# Design review: a nanobody against bacterial shikimate kinase

Target, shikimate kinase: MGGPPGPPRPAGGGFADARRLDRRRRLPHDAVMQLIFLYGPPASGKLTVARALAERTGFAVFHNHLIVDAVGAVFPFGSAPFVRLRESFWHETLVEAARADRSTIFTFAPEPTVTAGFAQRIQHAVNAEGGTVVFVRLTLADAIQDQRIAAADRAAFGKLRSLPLLHDLRSQFAAAEAAMPAARLTIDTGMVAPADAAQMIAASL

Starting nanobody (VHH): QVQLQESGGGLVQAGGSLRLSCAASGSIISDNIVGWYRQAPGKQREFVAISTLIRTTYAGSVKGRFTISRDNAKNTVYLQMNSLEPEDTAVYYCNVNDGKRQYWGQGTQVTVSA

Co-folded model of the target and the binder:
């Protein structure tokens, strides 16, 4: 079933849309645009899992730090323009992906600076474009999170030692995570390697 | 509180077969994602097999040799392991995922001698 689809291409072109070539791997319901909303606390391995999942699915990877870093170059983290622009760019990119029938993996860290209801608004907007949103939750034991944070340079925390700040914010991260829509899967990435997590997610799609 | 209990492990010669069972204390098998994982000493827990409502998937190293199945009436998940190799030696854990939580059993040891 690969080869040229009937998408909006100019007349006379024989080019098959690359995203439609993958239909040969799956049954017809795989043609529905999917947004994989992959979320979890800092250091839970979201991008690593997303990249492994992209290798299996061919989906685009849109990790949240692409926008955070771009907007953060101009505006302080958590400031009003930072929050507004970050969420606008996330929202518009994901909606356009749905319009273009471009299945996408979005990585996300629920945390208190994100405006309440953001994930639900994305779900509604993608659904309105005929796509579906699959929420996948990554978890990580606090001790393993501490180890990973201690080894990393965290621009969102500035030049401070990241562990004390992480500990102070942990309850706020947990509260933001509790407000997320129901997940299809929860995966402990302290117990499951990224490639295996990606295989679990792909099998559930 | 749901509990999972694996059984059926043991010592087997290479080329042999074992069937692992995972009994659930609650009615959580029929509608959820179930799977088998294994952990050798000093290594991270690795994927072996997963069954969703619509498909089964296997790790490349076990594909064609292992079969996951479920008996919903008995709240039990199985792993049939054929053509066992020494590299299959590990503690095997069953897993159920209902979207909100992962449930793990205590594990059953499989040891494959050369």
């Amino acid at each position: 079933m690969g080869g040229p689809p009937g998408p909006p291409r100019p007349a006379g072109g024989g080019f098959a849309d690359a995203r439609r070539l993958d239909r040969r791997r799956r049954l017809p319901h795989d043609a529905v645009m999917q947004l994989i909303f992959l979320y979890g606390p800092p250091a839970s391995g979201k991008l690593t899992v997303a990249r492994a999942l992209a290798e299996r699915t061919g989906f685009a990877v849109f990790h949240n730090h692409l926008i955070v870093d771009a907007v953060g170059a101009v505006f302080p983290f958590g400031s009003a323009p930072f929050v507004r622009l970050r969420e606008s760019f996330w929202h518009e990119t994901l909606v356009e992906a749905a319009r273009a029938d471009r299945s996408t993996i979005f990585t996300f860290a629920p945390e208190p600076t994100v405006t309440a209801g953001f994930a639900q608004r994305i779900q509604h907007a993608v659904n309105a474009e005929g796509g579906t949103v699959v929420f996948v939750r990554l978890t990580l034991a606090d001790a393993i999170q501490d180890q990973r944070i201690a080894a990393a340079d965290r621009a969102a925390f500035g030049k401070l030692r990241s562990l004390p700040l992480l500990h102070d914010l942990r309850s706020q991260f947990a509260a933001a995570e509790a407000a997320m829509p129901a997940a299809r899967l929860t995966i402990d990435t302290g117990m499951v390697a990224p490639a295996d997590a990606a295989q679990m997610i792909a099998a559930s799609l | 509180q749901v509990q999972l209990q694996e059984s059926g492990g043991g010592l087997v010669q290479a080329g042999g077969s074992l069937r692992l069972s995972c009994a659930a204390s609650g009615s959580i098998i029929s509608d959820n994602i179930v799977g088998w994982y294994r952990q050798a000493p000093g290594k991270q827990r690795e994927f072996v097999a997963i069954s969703t409502l619509i498909r089964t998937t296997y790790a490349g190293s076990v594909k064609g040799r292992f079969t996951i199945s479920r008996d919903n009436a008995k709240n039990t998940v199985y792993l049939q392991m054929n053509s066992l190799e020494p590299e299959d030696t590990a503690v095997y854990y069953c897993n159920v995922n209902d979207g909100k939580r992962q449930y793990w059993g205590q594990g059953t040891q499989v040891t494959v001698s050369a």

The site lay mainly at the target's C-terminal end. There a strand from Leu185 to Asp188 led through a loop bearing Met191 and Val192 into a helix presenting Asp196, Gln199, Met200 and Ala202 to Ser204, followed by the terminal Leu205. Target Ala183 and Arg184 preceded the strand, and target Arg137 sat on another strand.

In the starting design, the nanobody's CDR3 ran along the strand, its CDR2 met the helix, and CDR1 contributed Ile33. Its framework residues Tyr37, Phe47 and Trp104 covered the loop and the early part of the helix.

Nothing here was measured: all structures and effects on binding are computational predictions. Numbering is sequential along each chain rather than by an antibody scheme. Below, residues belong to the nanobody unless labelled as the target's. Each round applied swaps to the incumbent, the best design up to that point, and was compared with it.

## CDR3 and CDR2 at the strand and helix end

Round 1 tried Arg101Gly in CDR3, and predicted binding was weaker. Arg101 had only grazed target Thr186, yet the variant could not be placed on the target with confidence. So marginal a contact did not explain the result. The starting design remained the incumbent.

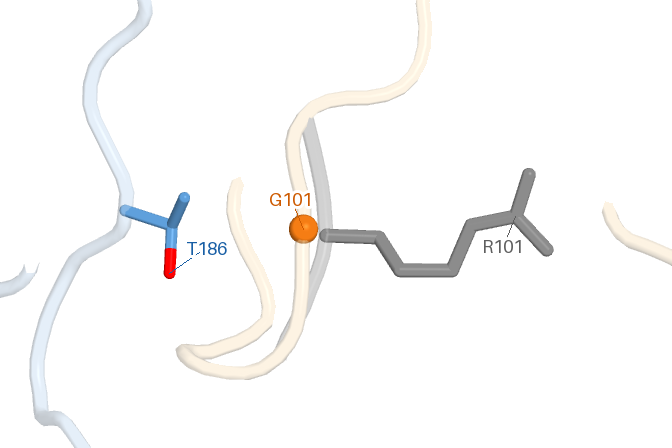
Arg101Gly beside target Thr186, with the old side chain in gray, the new residue in orange and the target in blue. In every panel, a dashed line is a polar contact in that particular model; the text counts only contacts that most of the models share.

Round 2 paired Thr52Met in CDR2 with Gly99Lys in CDR3, which was predicted to diminish binding. Thr52 had rested against target Ala203, and the backbone of Gly99 had hydrogen-bonded to target Thr186. No reliable arrangement emerged for the variant. Long side chains may have crowded these close approaches, but neither swap was tested alone.

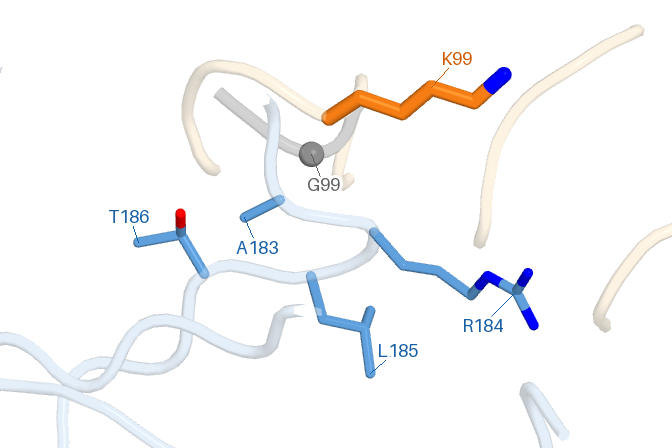
Gly99Lys near target Ala183 to Thr186, with the variant laid onto the earlier design's pose.

In round 3, Ile28Ser in CDR1 and Ile54Arg in CDR2 were together predicted to improve binding. Position 28 had no lasting target contact before or after. Where Ile54 had merely brushed target Leu205, Arg54 hydrogen-bonded to that residue's backbone, despite lying close to the like charge of target Arg184. Thr52 also gained contact with target Ser204, and the Lys100 backbone bonded to target Thr186. The contacts pointed to Arg54, a long hydrogen-bond donor, as the likelier contributor, although the pair was not separated. Both swaps were carried forward.

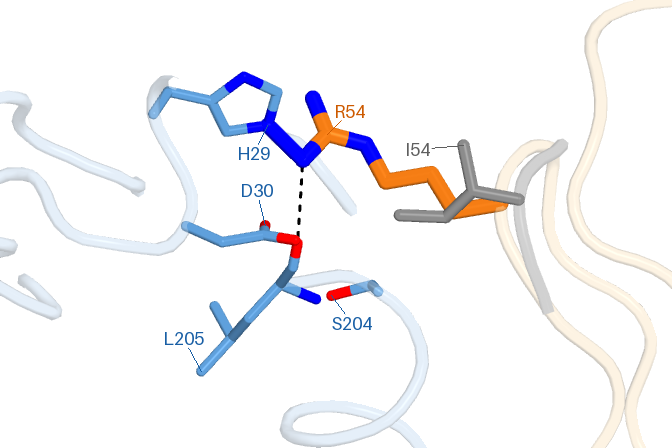
Ile54Arg with target His29, Asp30, Ser204 and Leu205.

With Thr57Leu in CDR2 and Gly99Ala in round 4, predicted binding was much weaker. Thr57 had lain against target Gln199, while Gly99 had supplied its backbone bond to target Thr186. The variant's placement was too uncertain to read new contacts from. Even a methyl group can disturb a backbone shaped around glycine, but the leucine could equally have caused the loss.

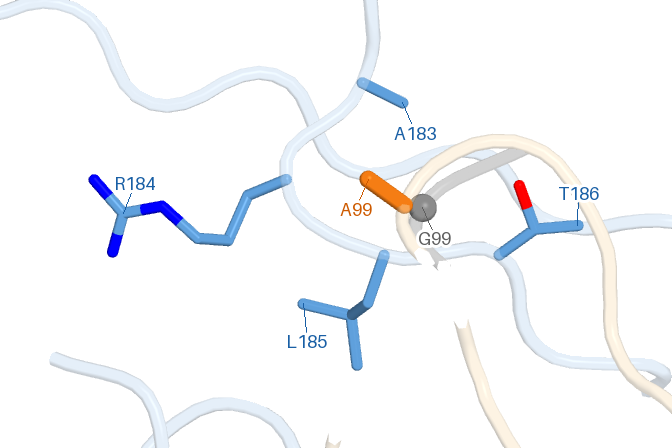
Gly99Ala beside target Ala183, Arg184, Leu185 and Thr186.

## CDR2 along the C-terminal helix

Round 5 combined Thr52Trp with Thr57Leu and was predicted to impair binding severely. In the incumbent, Thr52 hydrogen-bonded to the backbone of target Ala203 and fitted against target Ala203 and Ser204, while Thr57 touched target Gln199. The variant gave no dependable complex. An indole probably could not reproduce threonine's compact fit, though its effect was confounded with that of the leucine.

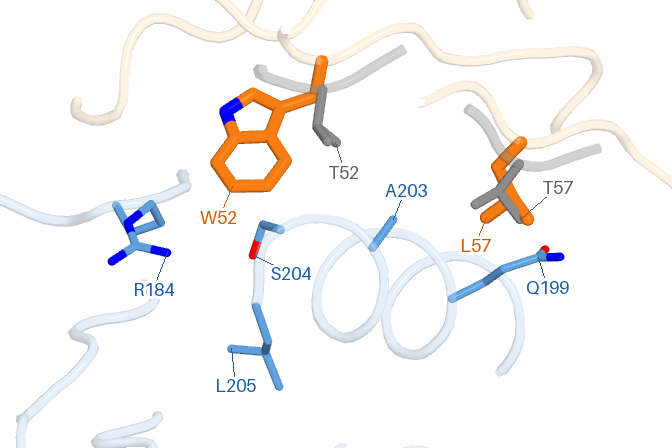
Thr52Trp and Thr57Leu with target Arg184, Gln199 and Ala203 to Leu205.

Arg54Gln, in round 6, was predicted to diminish binding. Glutamine removed the like-charge pairing with target Arg184, but it also gave up the bond to the backbone of target Leu205 and found no consistent partner. Thr52 lost its contact with target Ser204 as well. Arginine's hold on the chain end was apparently worth more than any repulsion cost.

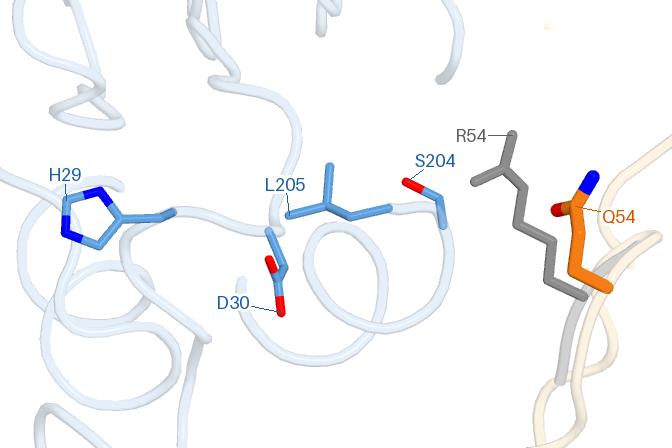
Arg54Gln near target His29, Asp30, Ser204 and Leu205.

Round 7 introduced Ile50Pro, and predicted binding fell sharply. Ile50 had made a hydrophobic contact with target Met200, and the proline variant could not be positioned reliably. Proline has less reach and lacks a backbone NH, so it may have both sacrificed that contact and distorted the strand leading into the CDR2 loop.

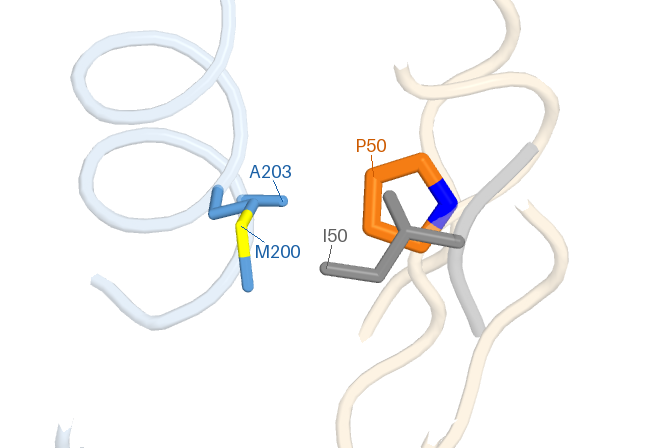
Ile50Pro facing target Met200 and Ala203.

Arg54Asn followed in round 8 and was predicted to impair binding. With no trustworthy model of the complex, it was unclear whether anything replaced the bond from Arg54 to target Leu205. Taken with glutamine, the result suggested that a neutral amide was insufficient and that arginine's length, charge or both mattered. The round 3 design stayed the incumbent.

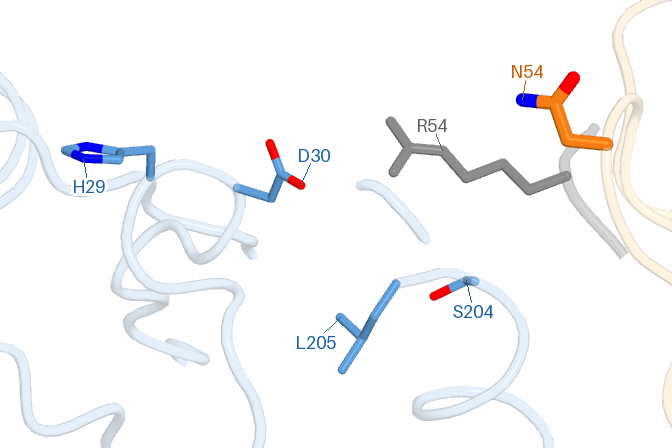
Arg54Asn with target His29, Asp30, Ser204 and Leu205.

## The strand-to-helix surface and target Gln199

Round 9 made the CDR3 swap Gln102Met, which was predicted to boost binding. Gln102 had hydrogen-bonded to the backbone of target Asp188. Methionine instead settled against target Thr186, Ile187, Asp188, Val192 and Met200, spanning strand, loop and helix. Arg55 also gained bonds to the backbone of target Ala202 and Ala203. A flexible, nonpolar side chain seemed to suit this largely hydrophobic patch better than an amide did. Met102 was kept.

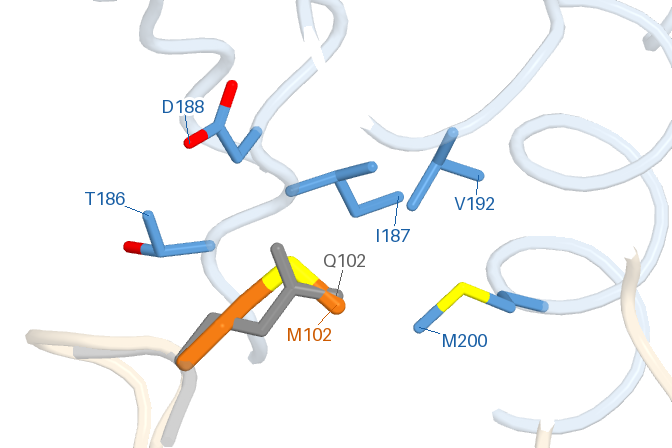
Gln102Met among target Thr186, Ile187, Asp188, Val192 and Met200.

Round 10 tested Thr57Leu alone, and predicted binding was far weaker. Threonine had sat against target Gln199, whereas the leucine variant had no convincing placement. A larger, wholly nonpolar side chain was probably a poor match for that polar spot. This swap could therefore have accounted for the losses in rounds 4 and 5, leaving the separate effects of Gly99Ala and Thr52Trp unknown.

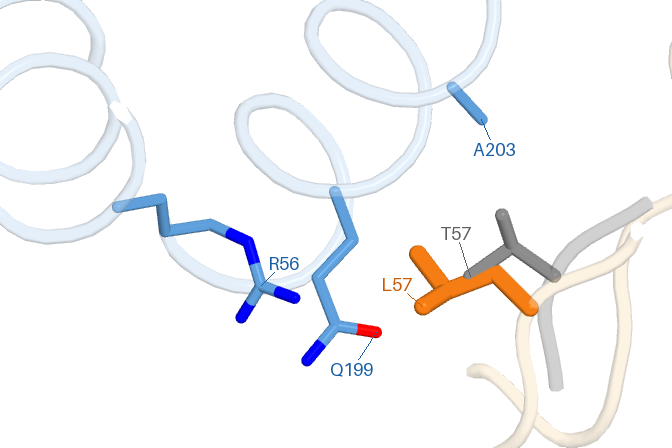
Thr57Leu near target Arg56, Gln199 and Ala203.

In round 11, Lys100Arg and Arg101Gly together gave stronger predicted binding. The Lys100 backbone had by then bonded to target Arg137 and Thr186, and Arg100 kept only the bond to target Arg137. Position 101 still only skimmed target Thr186. Tyr58 lost its backbone bond to target Gln199, and Met102 lost contact with target Thr186, so the contacts did not explain the gain. Since Arg101Gly alone had been unfavorable in round 1, either Arg100 outweighed it or the glycine behaved differently in its new context. Both swaps entered the incumbent.

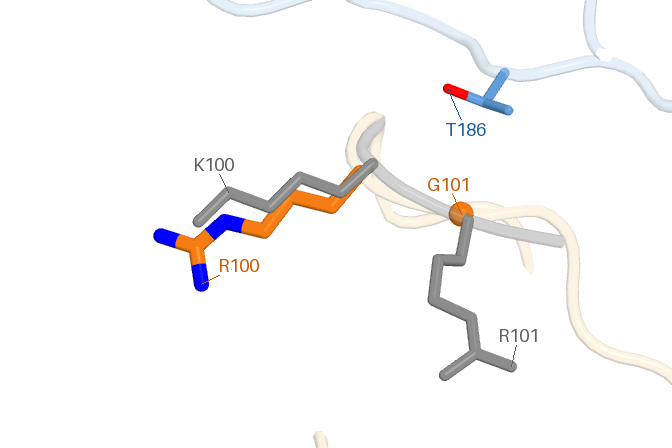
Lys100Arg and Arg101Gly beside target Thr186.

Thr57Asp, in round 12, was predicted to improve binding. Aspartate preserved threonine's contact with target Gln199 and added a hydrogen bond to it, and the Tyr58 backbone regained its bond to the same residue. A short carboxylate is a good acceptor for a glutamine amide, which plausibly explained the contrast with leucine. Nearby target Arg56 may also have favored a negative charge, although no salt bridge was seen. Asp57 was carried forward.

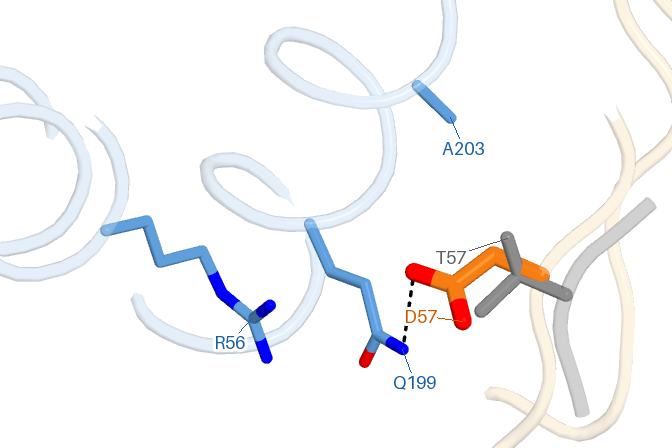
Thr57Asp with target Arg56, Gln199 and Ala203.

## CDR3 on the strand and the CDR2 turn

Round 13 joined Thr56Asn in CDR2 to Asn97Asp in CDR3, and the pair was predicted to diminish binding greatly. Position 56 made no sustained target contact in either form. Asp97 retained asparagine's contact with target Leu185 and a bond to the backbone of target Thr186, and also pressed against the latter. Meanwhile Met102 left target Val192 and Met200 and gained target Thr186, and Phe47 picked up target Met200. A charge against the strand may have been costly to bury and may have shifted CDR3, drawing Met102 off its hydrophobic patch.

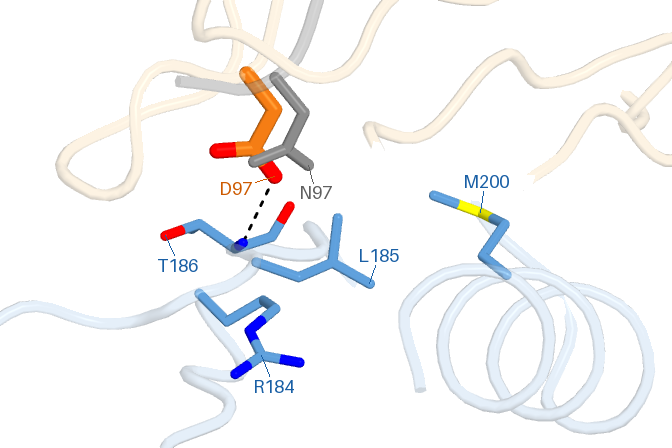
Asn97Asp near target Arg184, Leu185, Thr186 and Met200.

After Asn97Tyr and Gly99Phe in round 14, predicted binding was much weaker. Both original residues had hydrogen-bonded to target Thr186, and Asn97 had also leaned on target Leu185. The variant could not be seated with any certainty. The aromatic rings probably kept CDR3 from lying close to the strand, though their shares of the loss were not separable.

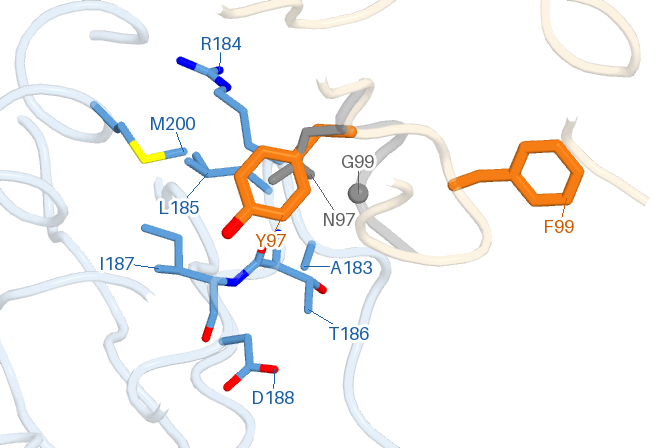
Asn97Tyr and Gly99Phe, laid onto the earlier design's pose, with target Ala183 to Asp188 and Met200.

Leu53Val and Thr56Asn, in round 15, left predicted binding essentially unchanged. Neither CDR2 position engaged the target persistently before or after, and the incumbent was retained. The apparent tolerance of Asn56 here made Asn97Asp the likelier cause of the loss in round 13.

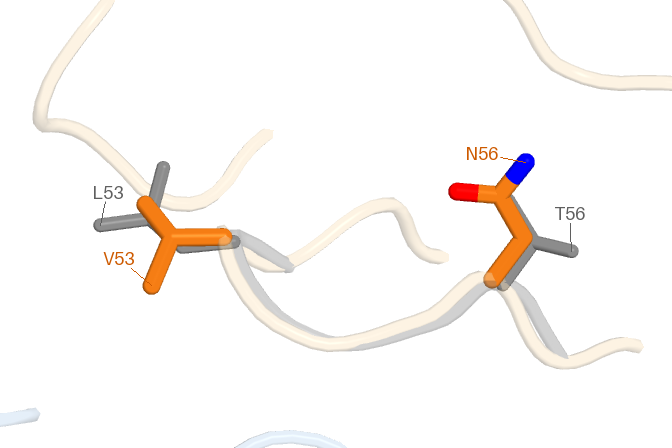
Leu53Val and Thr56Asn, with no target residue close enough to be drawn.

## CDR2's helix contacts and the CDR3 turn

Round 16 brought Asp57Asn and Gly101Asn, which were predicted to impair binding markedly. Asn57 still touched target Gln199 but no longer hydrogen-bonded to it. Asn101, like the glycine, had only glancing contact with target Thr186, and the Arg100 backbone gained a bond to that residue. Losing the bond and charge at position 57 was the most visible explanation, but replacing a flexible glycine in CDR3 may also have contributed.

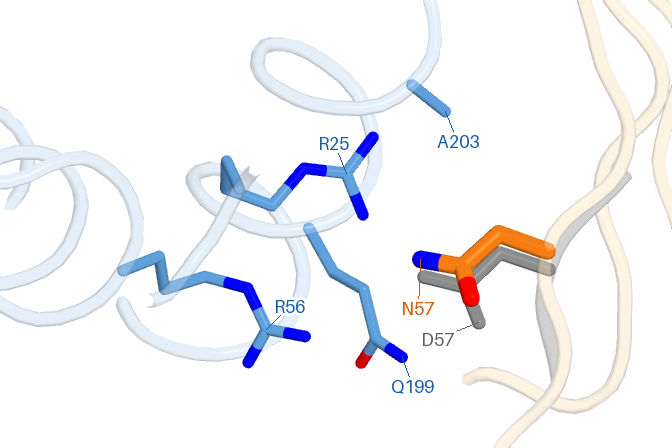
Asp57Asn with target Arg25, Arg56, Gln199 and Ala203.

With Thr52Leu and Arg100His in round 17, predicted binding was far weaker. His100 preserved the backbone bond to target Arg137. Leu52 still met target Ser204 but lost threonine's hydrogen bond and contact with target Ala203. Arg54 no longer lay near target Arg184 or against target Leu205, and Arg55 lost its bond to target Ala202. New contacts from Ile50 to target Ala203 and from Asn97 to target Thr186 did not compensate. The clustering of losses in CDR2 suggested that leucine had displaced that loop, although a cost from histidine could not be excluded.

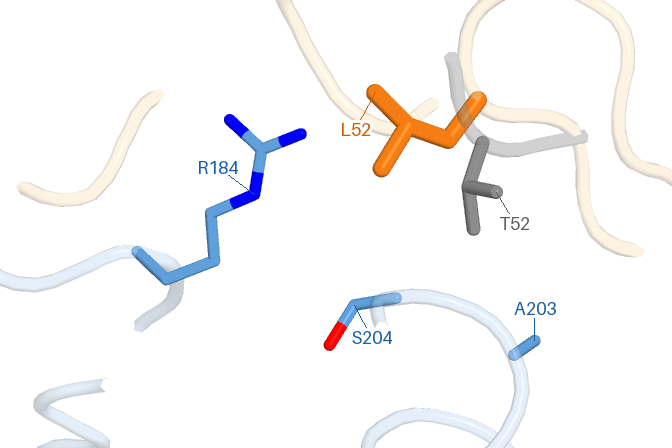
Thr52Leu beside target Arg184, Ala203 and Ser204.

## The whole interface

The best design overall was the round 12 incumbent, carrying Ile28Ser, Ile54Arg, Thr57Asp, Lys100Arg, Arg101Gly and Gln102Met. Its predicted binding was far stronger than that of the starting nanobody, and its interface was modelled with confidence.

Final nanobody: QVQLQESGGGLVQAGGSLRLSCAASGSSISDNIVGWYRQAPGKQREFVAISTLRRTDYAGSVKGRFTISRDNAKNTVYLQMNSLEPEDTAVYYCNVNDGRGMYWGQGTQVTVSA

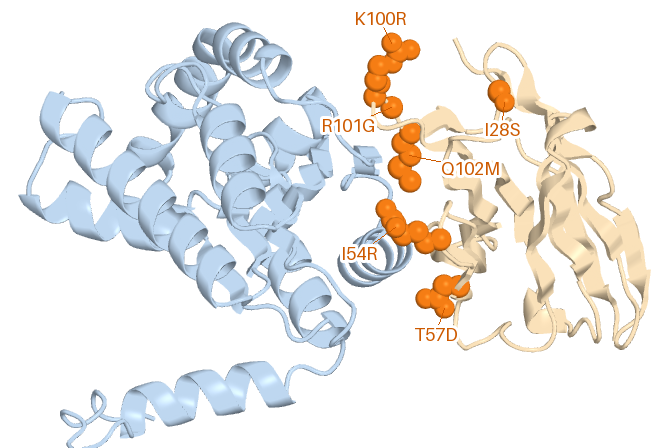
The whole final complex, with the target in pale blue, the nanobody in pale orange and the side chains that differ from the start as orange spheres.

Along the target's helix, the predictions favored specific polar partners in CDR2. These were a short, acidic Asp57 at target Gln199, a compact Thr52 offering its hydroxyl at target Ala203, and a long Arg54 reaching the backbone of target Leu205. Arg55 and Phe47 also hydrogen-bonded to the helix, but were never varied.

Between helix and strand they favored hydrophobic side chains, with Ile50 on target Met200 and Met102 across target Ile187, Val192 and Met200. Along the strands they favored a close-fitting CDR3, with neutral Asn97 and the Gly99 backbone bonded to target Thr186, and the Arg100 backbone bonded to target Arg137. Arg100 and Gly101 were supported only as a pair, while positions 53 and 56 appeared to tolerate modest change.

The clearest things to avoid, according to the predictions, were leucine at 57, proline at 50 and neutral amides at 54. Evidence from paired swaps also argued, less firmly, against larger residues at 52, asparagine at 57, a negative charge at 97, and bulk at 97 or 99.